Interviewer: The target is a DUF6916 domain-containing protein from Paenibacillus: MNSYSEAVLLQESSFQLPTSLGEPLILKVKEVKDKGSNDMIEQFSLLLEGPLNVPIQQGLYELLHEKLGSVQWLLVPIARGTEGFVYEVVFNLLKSTQ

The starting nanobody, numbered sequentially like the target, is: QVQLVESGGGLVQPGRSLRLSCAASGYPISSLNMAWYRQAPGKQRELVASILTSGITFYADSVKGRFTISRDNGKNTVYLQMNSLKPEDTAVYYCNVLYSGYWGQGTQVTVSS

Modelled complex:
């Protein structure tokens, strides 16, 4: 994933976080938050919502996605919502030009 | 064009320290999430440490308490202070703009008696 516009296409899709002994945890893309860009860089976040009964600590995780395959991203817990815990993945991507 | 140049690697004895530097050009590192990766022979490249623009840091479990990532925005340089080095830390160390294809060419660290 290389851009904000690619990230927006992930909205309402889900990542799986594999566990060693149980079913994978499901993390839904609830929001793709634009934090600004200029000619050189795009700044944005994915906000992922996971289950309240299994809080996920800040760390590096392998996540599986139908379209992206396997990614290794840092999850930062930022909130406890009514339906789930919210985790942020922060991107600061230099724009690719031709 | 963003360019990253690592330096500071070498051969050291176990228990000693090294400081790696990553000199960046073409964009201010104050606006980038920066990372150090390493790759030992025959192994996959692994994230060692990262520092986000917010100042939040992350460390792989294998280096927590021994390694410290930092940056000097005035010199546009990211550092990795590596203390209490072990033979298991032997690898090529790469500077990277996190989640991107922008990599340095790497600097070799060898820890051996």
């Amino acid at each position: 994933m290389n851009s904000y516009s690619e990230a927006v296409l992930l909205q309402e899709s889900s990542f799986q976080l594999p566990t060693s002994l149980g079913e994978p945890l499901i993390l839904k893309v609830k929001e793709v938050k634009d934090k600004g860009s200029n000619d050189m860089i795009e700044q944005f976040s994915l906000l992922l919502e996971g289950p309240l009964n299994v809080p996920i600590q800040q760390g590096l995780y392998e996540l599986l996605h139908e379209k992206l395959g396997s990614v290794q991203w840092l999850l930062v817990p930022i909130a406890r919502g009514t339906e789930g815990f919210v985790y942020e993945v922060v991107f600061n991507l230099l724009k690719s030009t031709q | 064009q963003v360019q990253l140049v690592e330096s500071g690697g070498g051969l050291v004895q176990p228990g000693r320290s090294l400081r790696l530097s990553c000199a960046a050009s073409g964009y201010p590192i104050s606006s980038l999430n920066m990372a150090w990766y390493r790759q030992a022979p025959g192994k996959q490249r692994e994230l060692v440490a990262s520092i986000l623009t917010s100042g939040i840091t992350f460390y792989a479990d294998s280096v927590k308490g021994r390694f410290t990532i930092s940056r000097d925005n005035g010199k546009n340089t990211v550092y990795l202070q590596m203390n209490s080095l072990k033979p298991e830390d032997t690898a090529v160390y790469y500077c990277n703009v996190l989640y991107s294809g922008y990599w340095g060419q790497g600097t070799q660290v060898t820890v051996s008696s």

Designer: Every structure and outcome here comes from computational prediction, not from measurement.

Interviewer: Is the predicted effect of the binder edit L98S on affinity positive, negative or null?

Designer: Strongly negative. Leu98 in CDR3 only grazes the target's Leu93, yet serine leaves the complex without a reliable pose. So slight a contact doesn't explain the loss; leucine may help shape the loop.

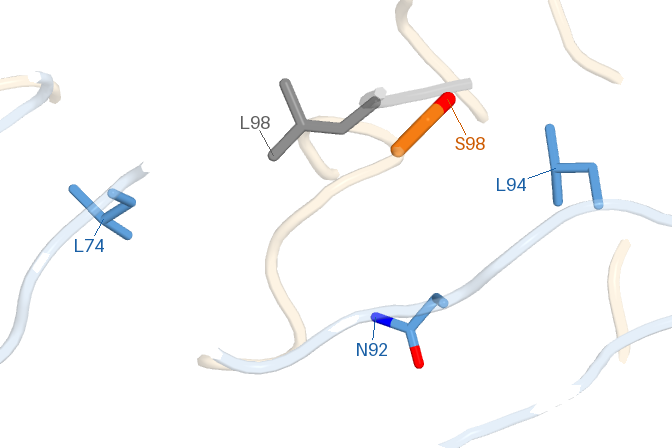
L98S is shown with the old side chain gray, the new one orange, and target Leu74, Asn92 and Leu94 blue. These views use one predicted model apiece and draw its polar contacts as dashes; some don't hold up in repeat predictions, and the text doesn't count them.

Interviewer: Where does Y99A stand relative to the starting design?

Designer: Far behind in predicted binding. Tyr99 in CDR3 rests against target Trp73 and Phe91 and hydrogen-bonds to the backbone of target Leu74. Alanine probably reaches none of them, and no convincing complex emerges.

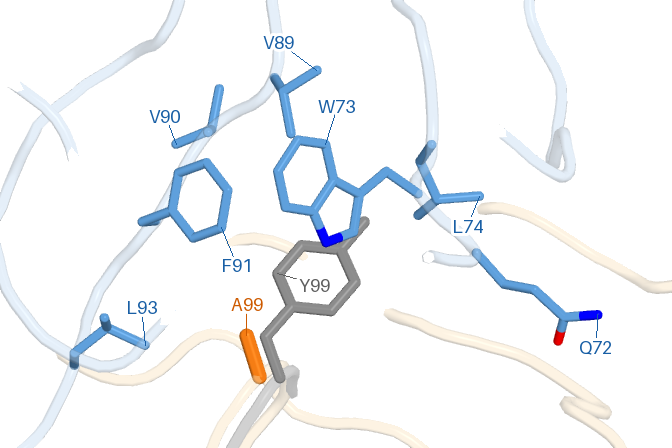
Y99A is overlaid on the earlier pose, beside target Trp73, Leu74 and Phe91.

Interviewer: Say the binder carries S100K. Gain, loss or no real change?

Designer: A predicted gain, making this the current lead. Ser100 in CDR3 has no stable contact, whereas lysine lies against target Leu93 and forms a backbone-to-backbone hydrogen bond with target Leu94. Its long hydrocarbon stem may help seat the loop along that strand.

Elsewhere, binder Ser31 gains a backbone hydrogen bond to target Gln43, and binder Tyr102 bonds to target Lys95's backbone. Binder Tyr27 and Leu32 lose touch with target Leu94.

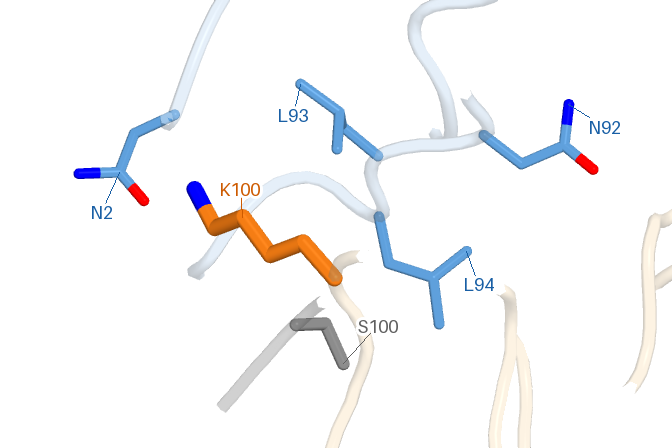
S100K appears with target Asn92, Leu93 and Leu94.

Interviewer: Does L32R weaken or strengthen binding?

Designer: It is predicted to weaken it sharply. Leu32 in CDR1 touches target Ile41, and with arginine the binder's placement becomes uncertain. A long, charged side chain probably suits that nonpolar spot poorly.

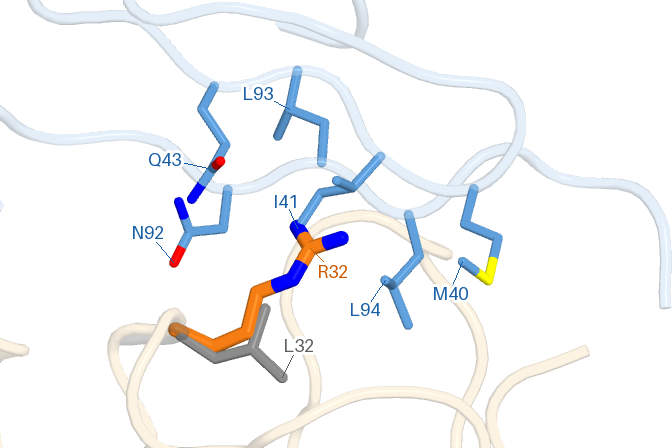
L32R is overlaid on the earlier pose, near target Met40, Ile41 and Gln43.

Interviewer: Does L98T give better affinity than the current lead has?

Designer: No, much poorer predicted affinity. In the lead, binder Leu98 pairs its backbone with that of target Asn92; threonine yields no dependable pose. It could make the same bond in principle, so its polarity or branching may unsettle CDR3.

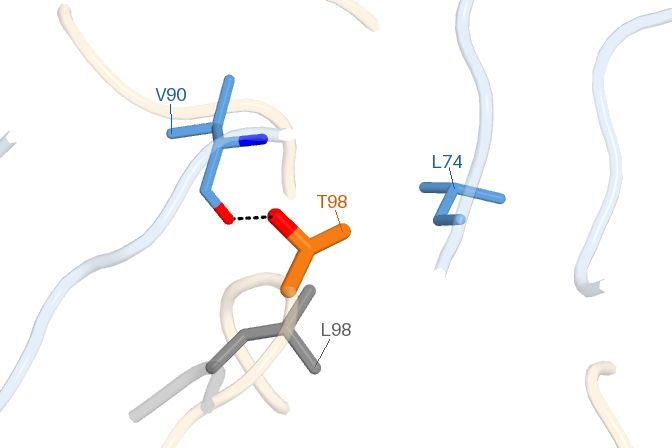
L98T appears with target Leu74 and Val90.

Interviewer: How would L32A change engagement with the target?

Designer: It greatly weakens modelled engagement, leaving no settled complex. Alanine is probably too short to replace leucine against target Ile41. Taken with arginine, this suggests the position needs nonpolar bulk.

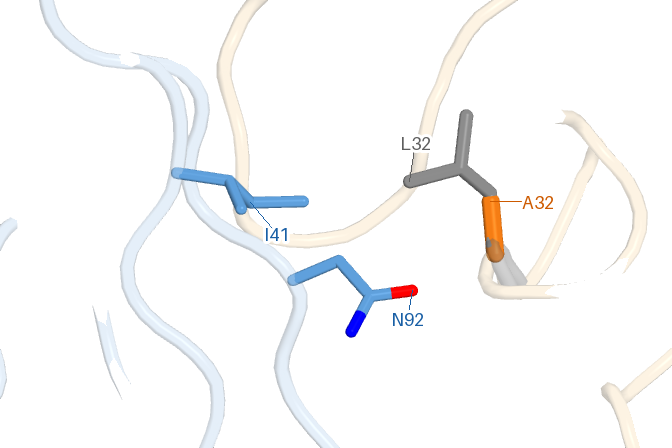
L32A is overlaid on the earlier pose, with target Ile41 and Asn92.

Interviewer: Is the effect of F58G positive, negative or null?

Designer: Strongly negative for predicted affinity. Phe58 in CDR2 covers the target's Gly59, Leu60 and Leu74. Glycine offers no side chain to bury that hydrophobic patch, a likely reason the variant lacks a trustworthy pose.

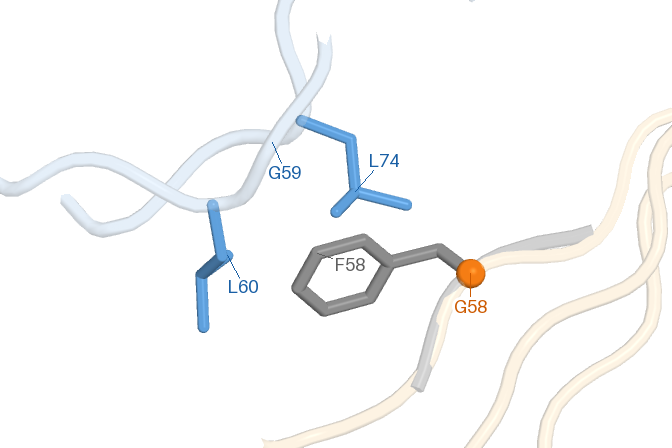
F58G is overlaid on the earlier pose, with target Gly59, Leu60 and Leu74.

Interviewer: Where does Y99F stand relative to the current lead?

Designer: Far behind in the prediction, with its placement unresolved. Phenylalanine keeps a ring for target Trp73 and Phe91 but lacks the hydroxyl to bond with target Leu74's backbone. A ring alone appears insufficient.

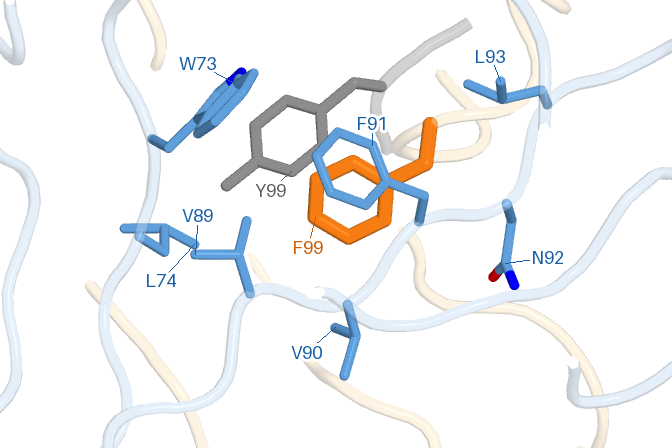
Y99F is overlaid on the earlier pose, near target Trp73, Leu74 and Phe91.

Interviewer: Say we put in Y99N. Gain, loss or no real change?

Designer: No real change in predicted binding, so the lead keeps tyrosine. Asparagine still touches target Phe91 but gives up the Trp73 contact and the Leu74 bond. The contacts don't explain this tolerance, though a polar group may matter more here than that particular bond.

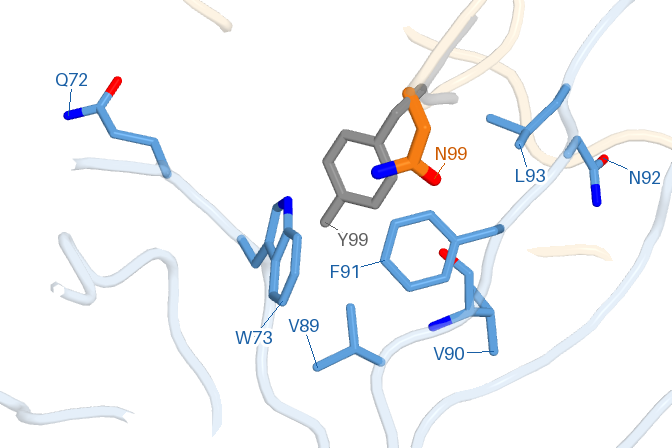
Y99N appears with target Trp73, Phe91 and Asn92.

Interviewer: Does Y99L weaken or strengthen binding?

Designer: It weakens predicted binding severely. No credible arrangement replaces tyrosine's fit against target Trp73, Leu74 and Phe91. Like alanine and phenylalanine, leucine has no polar side-chain group, which supports the idea that hydrophobicity isn't enough.

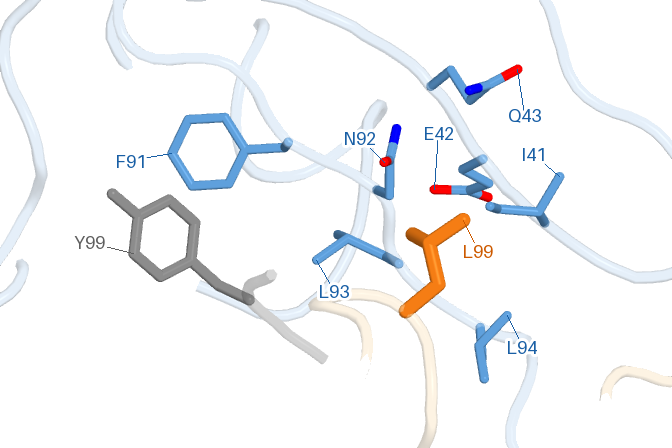
Y99L is overlaid on the earlier pose, with target Phe91, Asn92 and Leu93.

Interviewer: Does K100L give better affinity than the current lead has?

Designer: No, far poorer computed affinity. Lysine contacts target Leu93 and pairs with target Leu94's backbone, while the leucine variant can't be placed reliably. Perhaps lysine's flexible stem and water-compatible tip fit where a branched, nonpolar group doesn't.

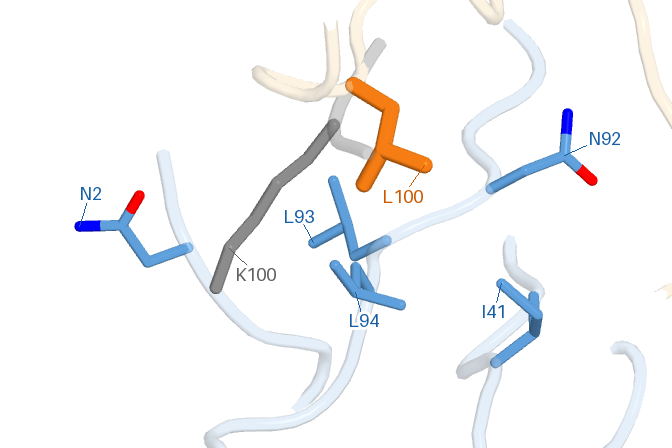
K100L appears with target Asn2, Leu93 and Leu94.

Interviewer: How would S31K change engagement?

Designer: It strengthens predicted engagement and joins S100K in the current lead. This CDR1 position keeps its backbone hydrogen bond to target Gln43, and binder Asn33 gains contact with target Val90. The lysine side chain adds no contact, so the benefit may be indirect.

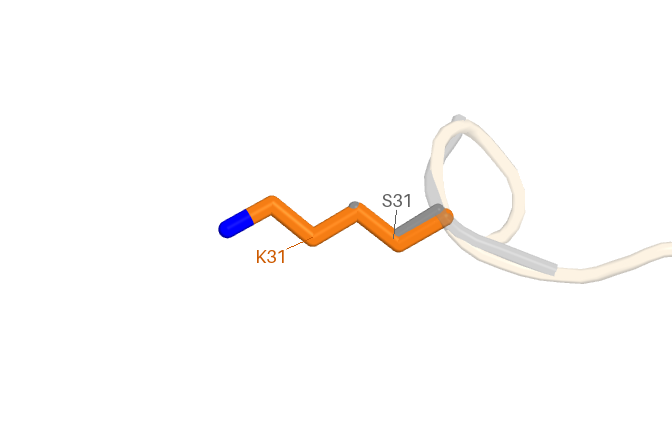
S31K is shown with no target residue close enough to draw.

Interviewer: Is the effect of S50D positive, negative or null?

Designer: Strongly negative in the prediction, with no well-defined complex. Ser50 in CDR2 just brushes target Leu74. Aspartate would bring a charge beside that hydrophobic residue, where shedding water is probably costly.

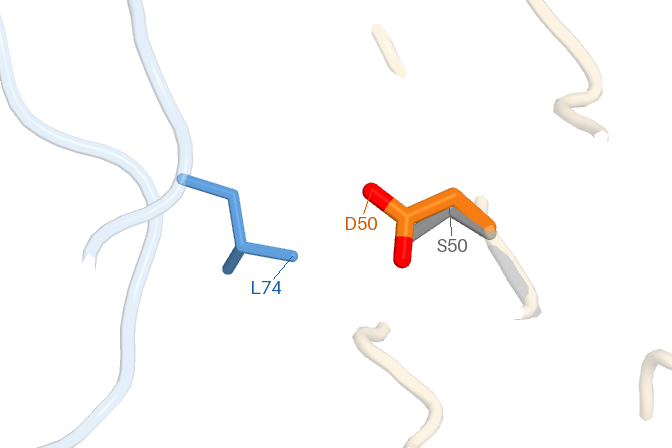
S50D is overlaid on the earlier pose, beside target Leu74.

Interviewer: Where does L52D stand against the current lead?

Designer: Far behind in expected binding. Leu52 in CDR2 nestles against target Leu74 and Val90, and aspartate leaves the pose in doubt. It likely both removes nonpolar packing and introduces an unpartnered charge.

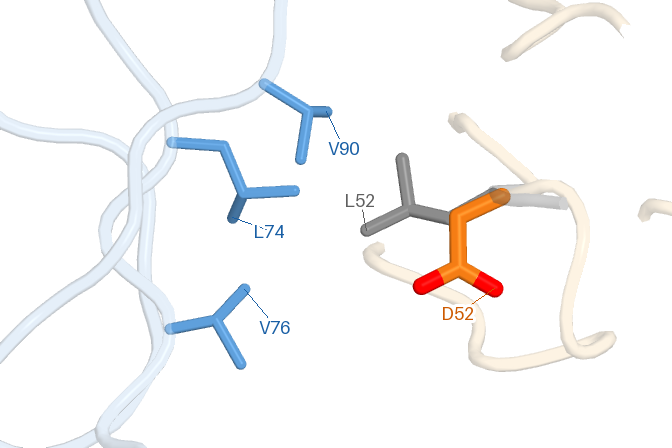
L52D is overlaid on the earlier pose, with target Leu74, Val76 and Val90.

Interviewer: Say we introduce Y102L. Gain, loss or no real change?

Designer: A predicted gain, carried into the current lead. Tyr102 in CDR3 leans on target Leu94 and bonds to target Lys95's backbone; leucine merely skims Leu94.

However, binder Tyr27 gains a hydrogen bond to target Gln43 as binder Lys31 loses its own, and binder Lys100 gains one to target Asn2's backbone. The smaller residue may let the surrounding loops settle more favorably.

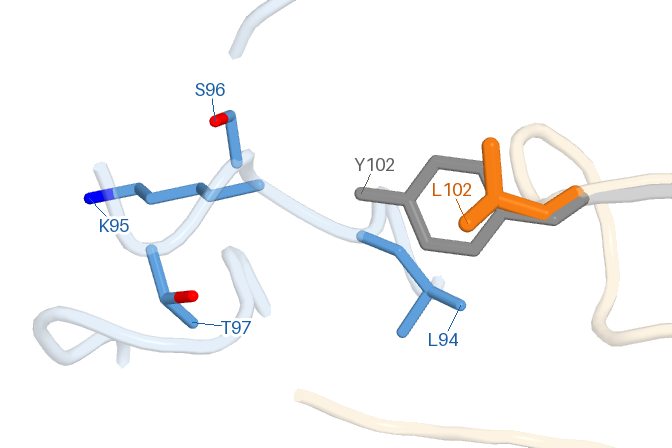
Y102L appears with target Leu94, Lys95, Ser96 and Thr97.

Interviewer: Does L98W weaken or strengthen binding?

Designer: It greatly weakens modelled binding. Leucine's backbone pairing with target Asn92 gives way to an uncertain pose. Tryptophan may be too bulky, and with serine and threonine also faring badly, the loop seems to depend on leucine's size and shape.

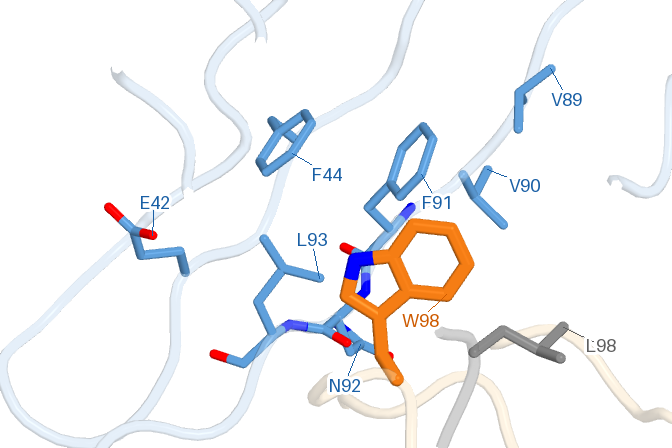
L98W is overlaid on the earlier pose, near target Phe91, Asn92 and Leu93.

Interviewer: Does K100S give better affinity than the current lead has?

Designer: No, much poorer predicted affinity. Lysine here bonds to target Asn2's backbone, touches target Leu93, and pairs backbones with target Asn92 and Leu94. Serine retains only a glancing contact with Leu94.

Binder Tyr27, Asn33 and Leu98 also lose their links to target Gln43, Val90 and Asn92, respectively. That suggests lysine helps keep the wider interface aligned.

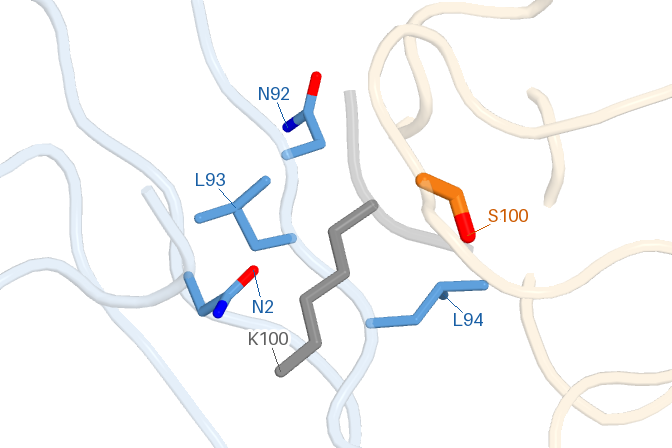
K100S appears with target Asn2, Asn92, Leu93 and Leu94.

Interviewer: How would Y27L change engagement?

Designer: It weakens predicted engagement substantially. Tyr27 in CDR1 lies against target Met40 and Ile41 and hydrogen-bonds to target Gln43; leucine keeps only Ile41. Binder Asn33 trades its packing with target Val90 for a bond to that residue's backbone and loses its backbone bond to target Asn92. Binder Leu52 also leaves Val90. Tyrosine's reach and hydroxyl may both help position the binder.

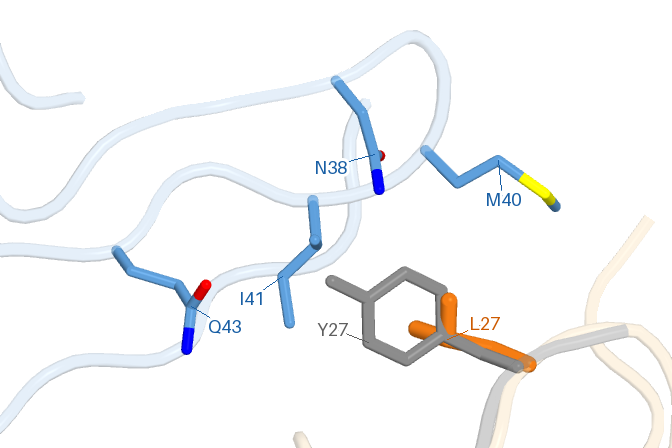
Y27L appears with target Met40, Ile41 and Gln43.

Interviewer: Which design comes out best overall?

Designer: S31K/S100K/Y102L, which is far ahead of the start in predicted binding and has a confidently modelled interface. Its sequence is: QVQLVESGGGLVQPGRSLRLSCAASGYPISKLNMAWYRQAPGKQRELVASILTSGITFYADSVKGRFTISRDNGKNTVYLQMNSLKPEDTAVYYCNVLYKGLWGQGTQVTVSS

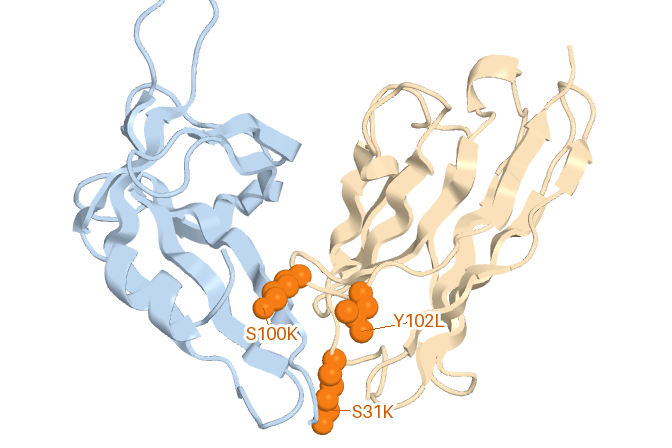
The final complex shows the target in pale blue and the binder in pale orange, with side chains that differ from the start as orange spheres.

Interviewer: What does this target want from a binder?

Designer: The predictions favor a CDR3 whose backbone, at positions 98 to 100, pairs with the target strand from Asn92 to Leu94. They prefer leucine at 98, lysine at 100, and tyrosine or asparagine at 99.

Around that core, they favor hydrophobic cover: binder Leu52 and Phe58 over the target's Leu60, Leu74 and Val90. In CDR1, they favor Tyr27 against target Met40, Ile41 and Gln43, and keeping leucine at 32. Binder Lys31 and Leu102 help too, apparently indirectly.

They disfavor aspartate at binder positions 50 and 52, arginine at 32, the wholly nonpolar replacements tried at 99, and trimming the side chains at 27, 32 or 58. Even a side chain with little target contact, such as that of binder Leu98, can be costly to replace.